Student: How does a binder grip a site that mixes acidic side chains with exposed leucines and a methionine? Charges need partners or water, while greasy groups need cover. The target is Immunity protein 42 from Snodgrassella: MIFGDPYFFCISFDVAYPSENLTDSNIELGIFNFIIEDVFFPGKGGNWTLSMTISHLKEAVDEIESCPEIQESVINSPTFCENLSHSLQFLLETDPRDYELKDVEKLGVNLTPLEFGDCGYYIFYARSKKQEYIFYSYNAGLNFLKKELPLNCVKNVISSIEFNKTEH

The starting design is a 73-residue minibinder: MREISRKELGRRLRRARRRAGGDPEKRREYYRHSFLRLIRDGVPYTPEEVEDVVRERGLDDDEAIEAAREVLR

A model of the two together, with the target as the first chain:
Amino acid sequence: MIFGDPYFFCISFDVAYPSENLTDSNIELGIFNFIIEDVFFPGKGGNWTLSMTISHLKEAVDEIESCPEIQESVINSPTFCENLSHSLQFLLETDPRDYELKDVEKLGVNLTPLEFGDCGYYIFYARSKKQEYIFYSYNAGLNFLKKELPLNCVKNVISSIEFNKTEH
Amino acid sequence: MREISRKELGRRLRRARRRAGGDPEKRREYYRHSFLRLIRDGVPYTPEEVEDVVRERGLDDDEAIEAAREVLR
């Protein structure tokens, strides 16, 4: 299933292992990718828990809608990806008792589904007045790559996802 | 099947807490999903071991302990 434009920005997922048994485990596993121009993210990996992945993304829509704009000179700076990486590493490694969240610089919206992060895949959203941006990492947030998108692209694609039909 | 160290479990729970933000219902939901995945993957943790990890990693979040008790037996 594909939601959005496969030549521009879309989300693609398919059930690879449908739940057949026991009421205790209605978990559908499958393939899930962001497709951003020529990039498939994560592009490979294990069986993802599709309901959780989609739920986490849909919950991010409100955060996308309310996230602050970042100045073009800041978001396009050569240091932005390094700052994003440092901010993420701080949050991952630092004891929460040793800081306040308000004192940590926010550099966008973390779209990363939990299972992606557990495998070292991270994806962030940010925007300026003119554009939306996707920052993604294959290496535990140590390095980020960037893609530029038109405004309102990401939230519209996420909002269009339909998955509640797995229970025929 | 992969072994998940206590340090790596702590990192996963911290990611879940960060992703959920300040909403305790969301935190509990995300912790439940994390523990359901441990069961699916055959990674043997008890609720007591999870409680130890929560304290060790400075999470200090009763929602993680409650979710472990509900999901992990």
């Amino acid at each position: 299933m594909i939601f959005g434009d496969p030549y521009f920005f879309c989300i693609s997922f398919d059930v690879a292992y449908p739940s057949e048994n026991l009421t205790d485990s209605n978990i559908e596993l499958g393939i899930f990718n962001f497709i951003i121009e020529d990039v498939f993210f994560p592009g490979k990996g294990g069986n993802w828990t599709l309901s959780m992945t989609i739920s986490h993304l849909k919950e991010a829509v409100d955060e996308i809608e309310s996230c602050p704009e970042i100045q073009e000179s800041v978001i396009n700076s050569p240091t932005f990806c390094e700052n994003l990486s440092h901010s993420l590493q701080f949050l991952l490694e630092t004891d929460p008792r040793d800081y306040e969240l308000k004192d940590v610089e926010k550099l966008g919206v973390n779209l990363t589904p939990l299972e992606f992060g557990d495998c070292g895949y991270y994806i962030f959203y940010a925007r300026s007045k003119k554009q939306e941006y996707i920052f993604y990492s294959y290496n535990a947030g140590l390095n980020f790559l960037k893609k530029e998108l038109p405004l309102n692209c990401v939230k519209n694609v996420i909002s269009s996802i339909e998955f509640n039909k797995t229970e025929h | 099947m992969r072994e998940i160290s206590r340090k790596e479990l702590g990192r996963r729970l911290r990611r879940a807490r960060r992703r959920a933000g300040g909403d305790p219902e969301k935190r509990r939901e995300y912790y439940r999903h994390s523990f359901l995945r441990l069961i699916r993957d055959g990674v043997p943790y008890t609720p007591e071991e999870v409680e130890d990890v929560v304290r060790e990693r400075g999470l200090d979040d009763d929602e993680a302990i409650e979710a472990a008790r509900e999901v992990l037996r």

Tutor: It brings two arginine-rich helices to that site. The structures and binding effects we discuss may be plausible, but all are computed and none measured.

Student: Take the starting design as the reference. What does R15D + R19T + Y30R do to the binder?

Tutor: R15 forms a salt bridge with the target's D118, while R19 and Y30 lie against the target's H56 and L114. Predicted affinity falls, and no reliable pose emerges. An aspartate may repel D118, though any of the edits could contribute.

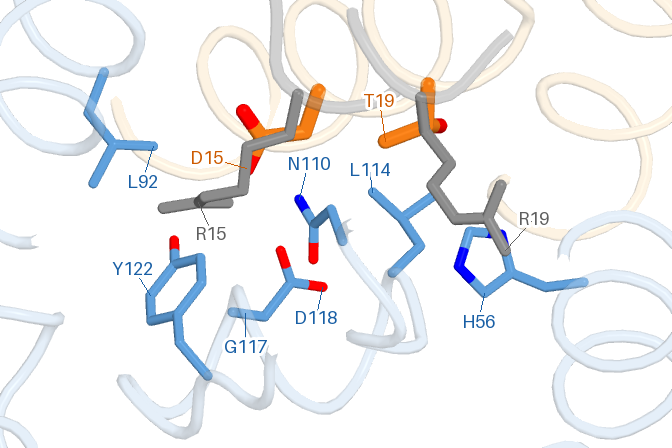
R15D and R19T near target H56, L114 and D118, with old side chains gray, new ones orange and target residues blue. Only one of the repeated predictions is pictured each time, with dashes for its possible hydrogen bonds; the description keeps to bonds found in a majority of the models.

Student: And R12W + Y30F?

Tutor: R12 rests on the target's D118, and Y30 hydrogen-bonds to the target's E59. The variant is predicted to bind worse, with its placement uncertain. Losing a positive charge beside an acid could matter, as could losing the tyrosine hydroxyl.

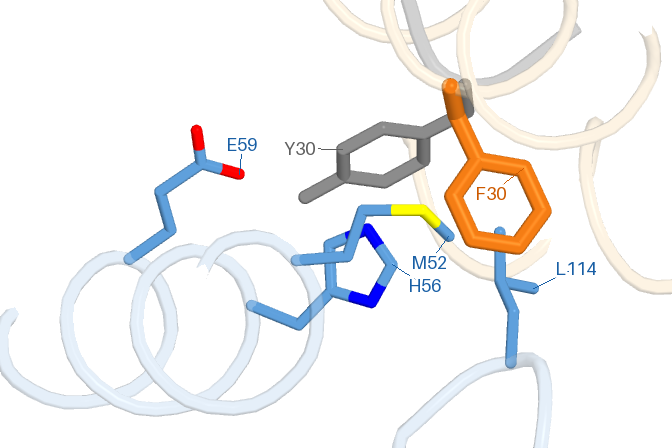
Y30F laid onto the reference pose, near target M52, H56, E59 and L114.

Student: What about R14K + R19D?

Tutor: R14 hydrogen-bonds to the backbone of target L92, and R19 to that of target H56. Predicted binding is weaker, and the model cannot settle on a pose. Lysine offers fewer hydrogen-bond donors than arginine and aspartate offers none, which may cost those links.

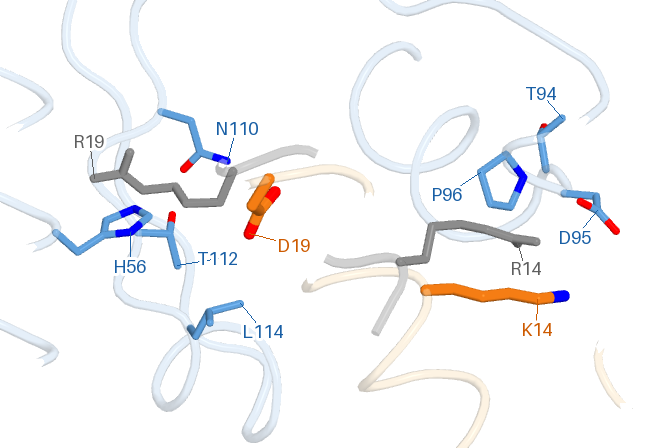
R19D and R14K with target H56, P96, T112 and L114.

Student: How does L36R + R40Y fare?

Tutor: Both sit on the second helix, where L36 has no lasting target contact and R40 leans on target L29. Predicted affinity rises, and this variant becomes the reference. R36 forms a salt bridge with target D24, Y40 grazes target L22, and the binder's H33 gains a hydrogen bond to target E115. Reaching an acidic loop residue plausibly helps, but the edits share the credit.

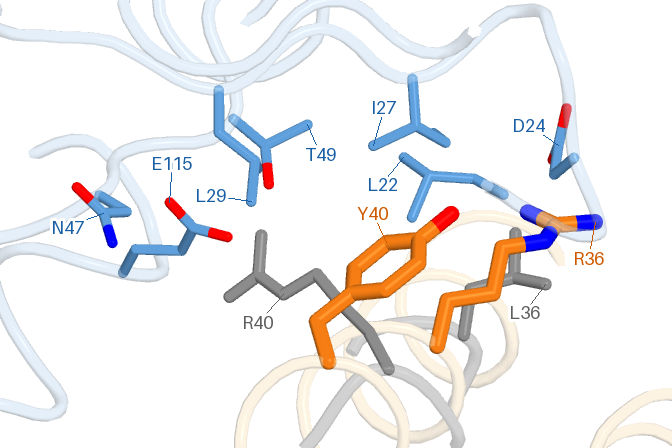
R40Y and L36R with target L22, D24, I27 and L29.

Student: Then H33A + S34T + R73G?

Tutor: H33 lies against the target's T49, M52 and E115, S34 just brushes target L114, and R73, at the binder's tail, has no steady contact. Predicted binding is much stronger, so these edits join the reference. A33 still touches M52 and E115, T34 lightly meets L114 and D118, and G73 stays free. The binder's R36 now hydrogen-bonds to target T49, and its R37 to the backbone of target G46. A smaller residue at 33 may let the helix seat better, though that edit is not isolated.

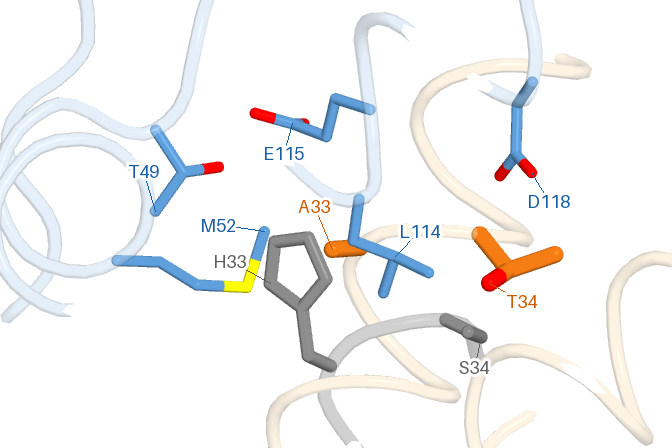
H33A and S34T with target T49, M52, L114, E115 and D118.

Student: What happens with R12E + R15H + E70D?

Tutor: In this reference, R12 hydrogen-bonds to the backbone of target D118, R15 bridges the target's E93 and D118, and E70 has no regular partner. The combination is predicted to be strongly deleterious, leaving no dependable pose. It trades two cations for an acid and a mostly neutral ring, probably a poor match for this acidic patch.

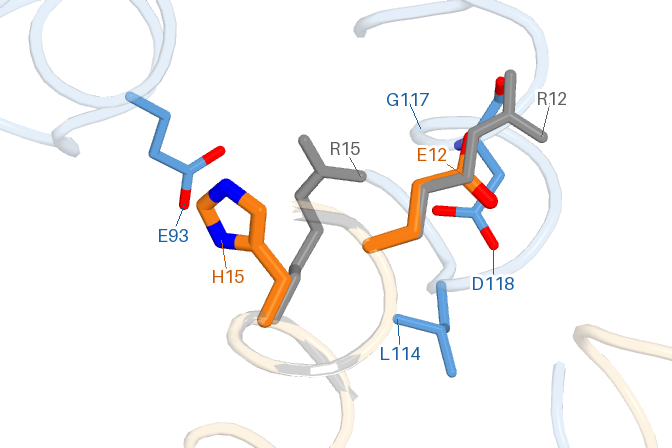
R15H and R12E laid onto the reference pose, near target E93 and D118.

Student: Suppose we take R15K + A33I + R37E.

Tutor: Besides R15's salt bridges and A33's fit against target M52 and E115, this involves R37, which hydrogen-bonds to the backbone of target G46 and N47 and rests on W48. By the model, the variant is far less likely to bind, and its pose is unresolved. Lysine keeps the charge, but isoleucine may crowd the interface, and glutamate cannot donate hydrogen bonds as arginine does.

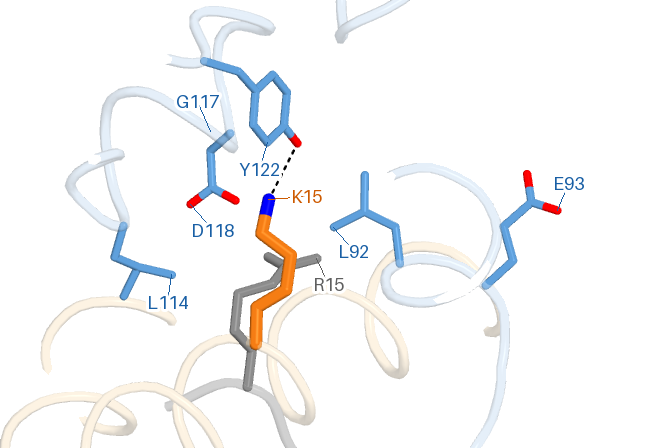
R15K with target L92, E93, D118 and Y122.

Student: And R18L + R19K + R36K?

Tutor: R18 now has no steady partner. R19 touches target H56 and bonds to the T112 backbone, while R36 contacts target I27 and T49. Predicted affinity falls sharply. The binder shifts: L18 meets target L91 and L92, K19 keeps the T112 bond, and K36 moves to target M52. The binder's Y30 loses its hydrogen bond to target H56, and its E29 approaches target E59. That pairing of like charges and the lost bonds may outweigh the new hydrophobic contact.

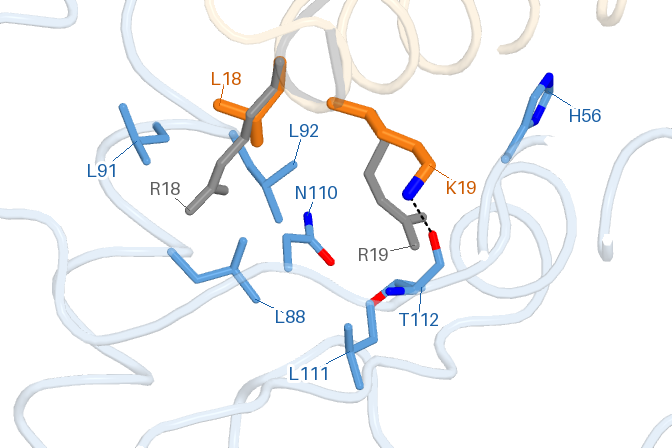
R19K and R18L near target H56, L91, L92 and T112, with the old binder laid onto the new pose.

Student: What of R12I + A33D?

Tutor: R12 holds target D118, and A33 sits against target M52 and E115. The pair is predicted to bind much worse, and no trustworthy pose results. Isoleucine cannot make arginine's side-chain hydrogen bonds, and aspartate would put a negative charge beside E115, so either could be responsible.

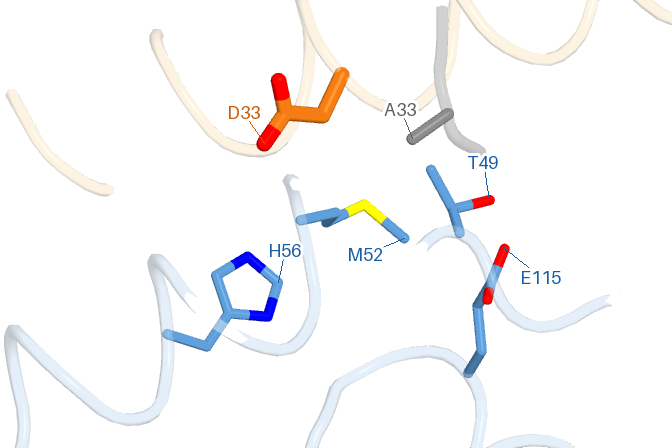
A33D with target T49, M52, H56 and E115.

Student: How about R18L + R32K + A33V?

Tutor: R18 is unpartnered, R32 forms the reference's salt bridge with target D24, and A33 meets target M52 and E115. Predicted binding is far weaker. In a shifted pose, L18 touches target L91 and V33 adds target L114, but K32 loses D24 and the binder's R36 loses its bond to target T49. Valine's bulk may displace the helix, and keeping the charge at 32 does not preserve the bridge here.

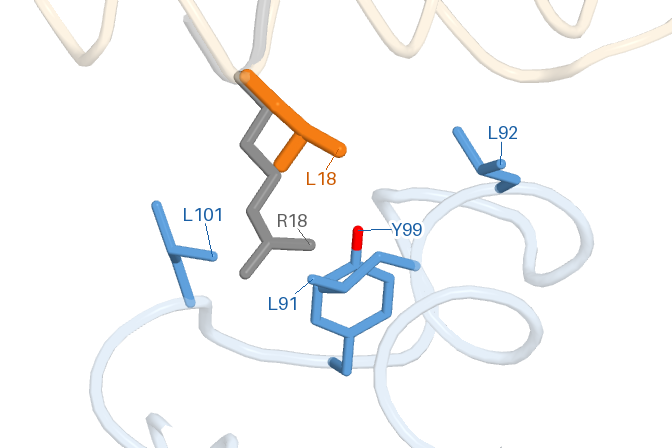
R18L near target L91 and L92, with the old binder laid onto the new pose.

Student: What does R36K + Y40F + E70K give?

Tutor: R36 touches target I27 and bonds to T49, Y40 rests on target N47, and E70 has no steady contact. Predicted affinity falls. F40 keeps N47, K70 stays free, and K36 keeps the T49 bond, exchanges I27 for target L29 and bridges to target E115. These contacts look reasonable and do not explain the decline.

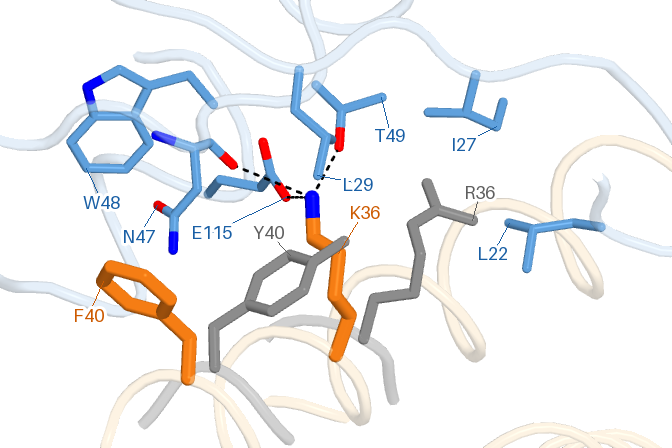
R36K and Y40F with target I27, L29, N47, T49 and E115.

Student: And R32I + A33H?

Tutor: R32 pairs with target D24, and A33 nestles against target M52 and E115. These edits are predicted to be highly deleterious. I32 has no lasting contact. H33 recovers its hydrogen bond to E115, yet the binder's R36 loses target I27 and T49, and its R37 loses the bond to target G46. Histidine may hold the helix off those loops, although the missing salt bridge confounds that reading.

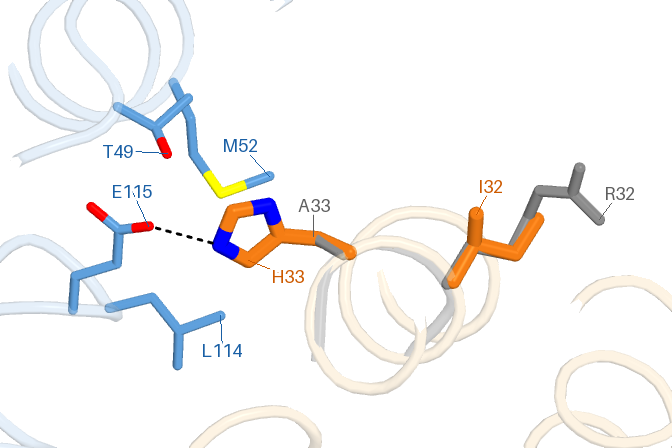
A33H and R32I near target T49, M52 and E115, with the old binder laid onto the new pose.

Student: On the first helix, what about R11Y + A16M?

Tutor: R11 lies on target E93 and bonds to its backbone, while A16 touches target L114. The model makes this variant much less likely to bind. Y11 lies instead along target T94, D95 and P96, and M16 still meets L114, but the binder's R19 loses its bond to target T112. The larger residue at 16 may disturb that neighbor, and losing the E93 bond could add to the cost.

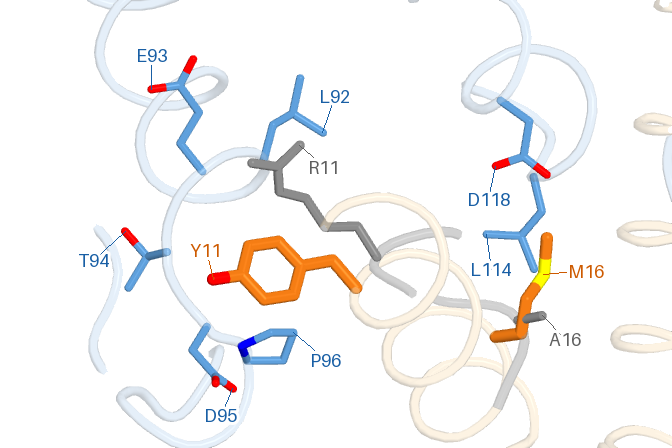
R11Y and A16M with target E93, T94, D95, P96 and L114.

Student: What is predicted for R12D + R36Q?

Tutor: R12 bonds to the backbone of target D118, and R36 to target T49. Predicted affinity falls steeply, with no convincing placement. Aspartate probably repels D118, while glutamine is shorter than arginine and uncharged, so both helices may lose some hold.

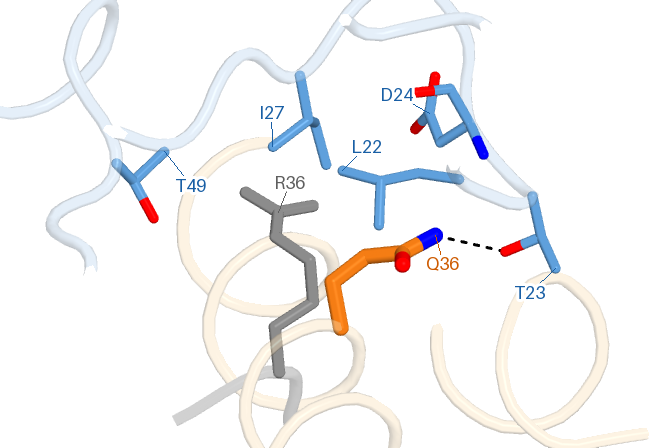
R36Q with target D24, I27 and T49.

Student: And R12E + K26R + R32H?

Tutor: R12 contacts target D118, while K26 and R32 form salt bridges with target E59 and D24, respectively. Much weaker binding is predicted, and the pose is undetermined. Arginine could still pair with E59, so the acid at 12 and the loss of a firm charge at 32 are likelier causes.

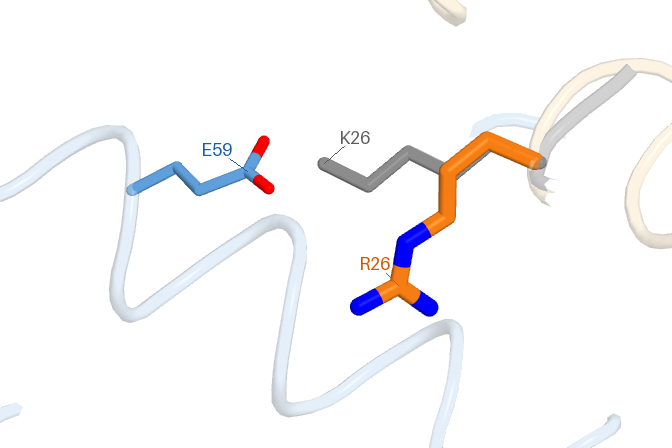
K26R laid onto the reference pose, beside target E59.

Student: What about R36I + Y40R?

Tutor: R36 engages target I27 and T49, and Y40 leans on target N47. This variant is predicted to bind far worse. I36 makes no steady contact. R40 takes over the T49 bond, reaches target L29 and the N47 backbone, and bridges to E115, while the binder's A33 loses E115. Arginine one turn along the helix apparently cannot substitute, though its plentiful contacts give little clue why.

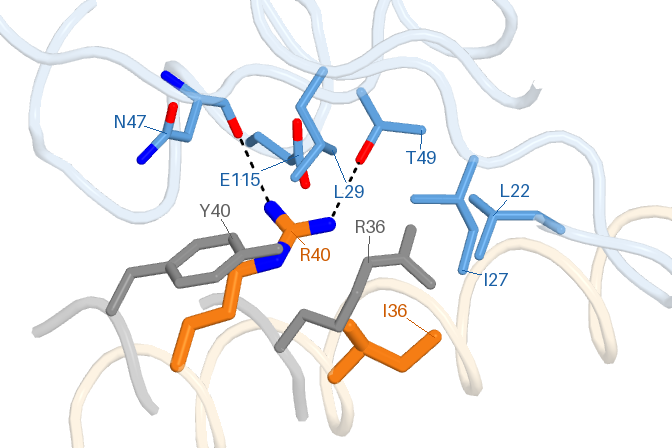
Y40R and R36I with target I27, L29, N47, T49 and E115.

Student: How does R19V + Y30Q turn out?

Tutor: R19 touches target H56 and bonds to T112. Y30 covers the target's M52, H56 and L114 and hydrogen-bonds to H56. The predicted effect is severely deleterious. V19 has no stable contact, and Q30 keeps M52 and L114 but not H56. Valine is probably too short, and glutamine lacks the ring's broad surface.

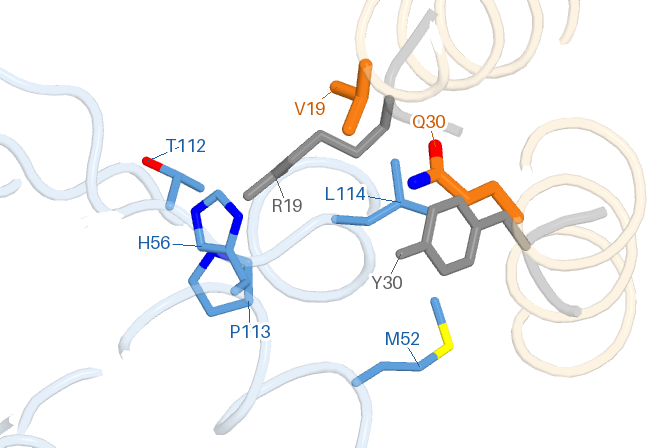
Y30Q and R19V with target M52, H56, T112 and L114.

Student: And R12E + A16G + R37Y?

Tutor: R12 holds target D118, A16 touches target L114, and R37 bonds to the backbone of target G46 and N47. Predicted affinity falls a long way, and the model finds no credible pose. Charge repulsion at 12, a helix loosened by glycine and lost hydrogen bonds at 37 could all contribute.

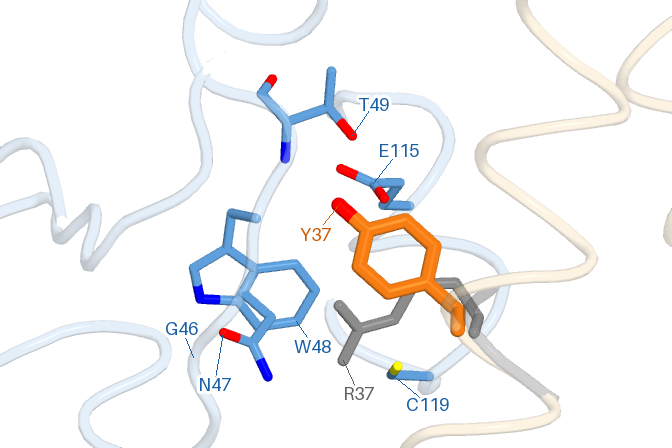
R37Y laid onto the reference pose, near target G46, N47 and W48.

Student: Which design comes out best overall?

Tutor: The one carrying H33A + S34T + L36R + R40Y + R73G. It is predicted to bind far better than the start, and its interface is modelled with confidence: MREISRKELGRRLRRARRRAGGDPEKRREYYRATFRRLIYDGVPYTPEEVEDVVRERGLDDDEAIEAAREVLG

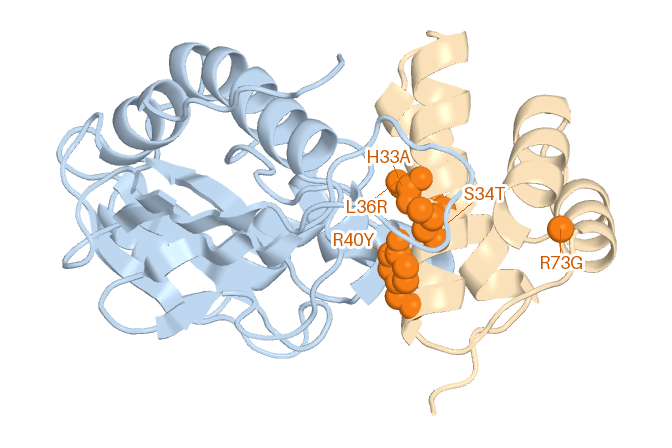
The whole final complex, with the target pale blue, the binder pale orange and side chains that differ from the start as orange spheres.

Student: So what does this target want from a binder?

Tutor: The predictions favor long, positive side chains around a compact hydrophobic center, though every variant combines edits, so individual roles are inferred. On the binder's first helix, R11, R12 and R15 serve the target's E93 and D118, and R19 reaches target H56 and T112. On the second, K26 pairs with target E59 and R32 with target D24, while R36 and R37 hydrogen-bond to the target loop from G46 to T49, with the binder's Y40 alongside.

In the center, the predictions favor tyrosine at binder position 30, covering target M52, H56 and L114, and alanine at 16 and 33. They disfavor acids facing the target's acids, anything larger than alanine at 33, and short side chains where arginine reaches for a loop. Even lysine is no assured substitute for arginine, and extra contacts are no gain in predicted affinity if the existing ones suffer for them.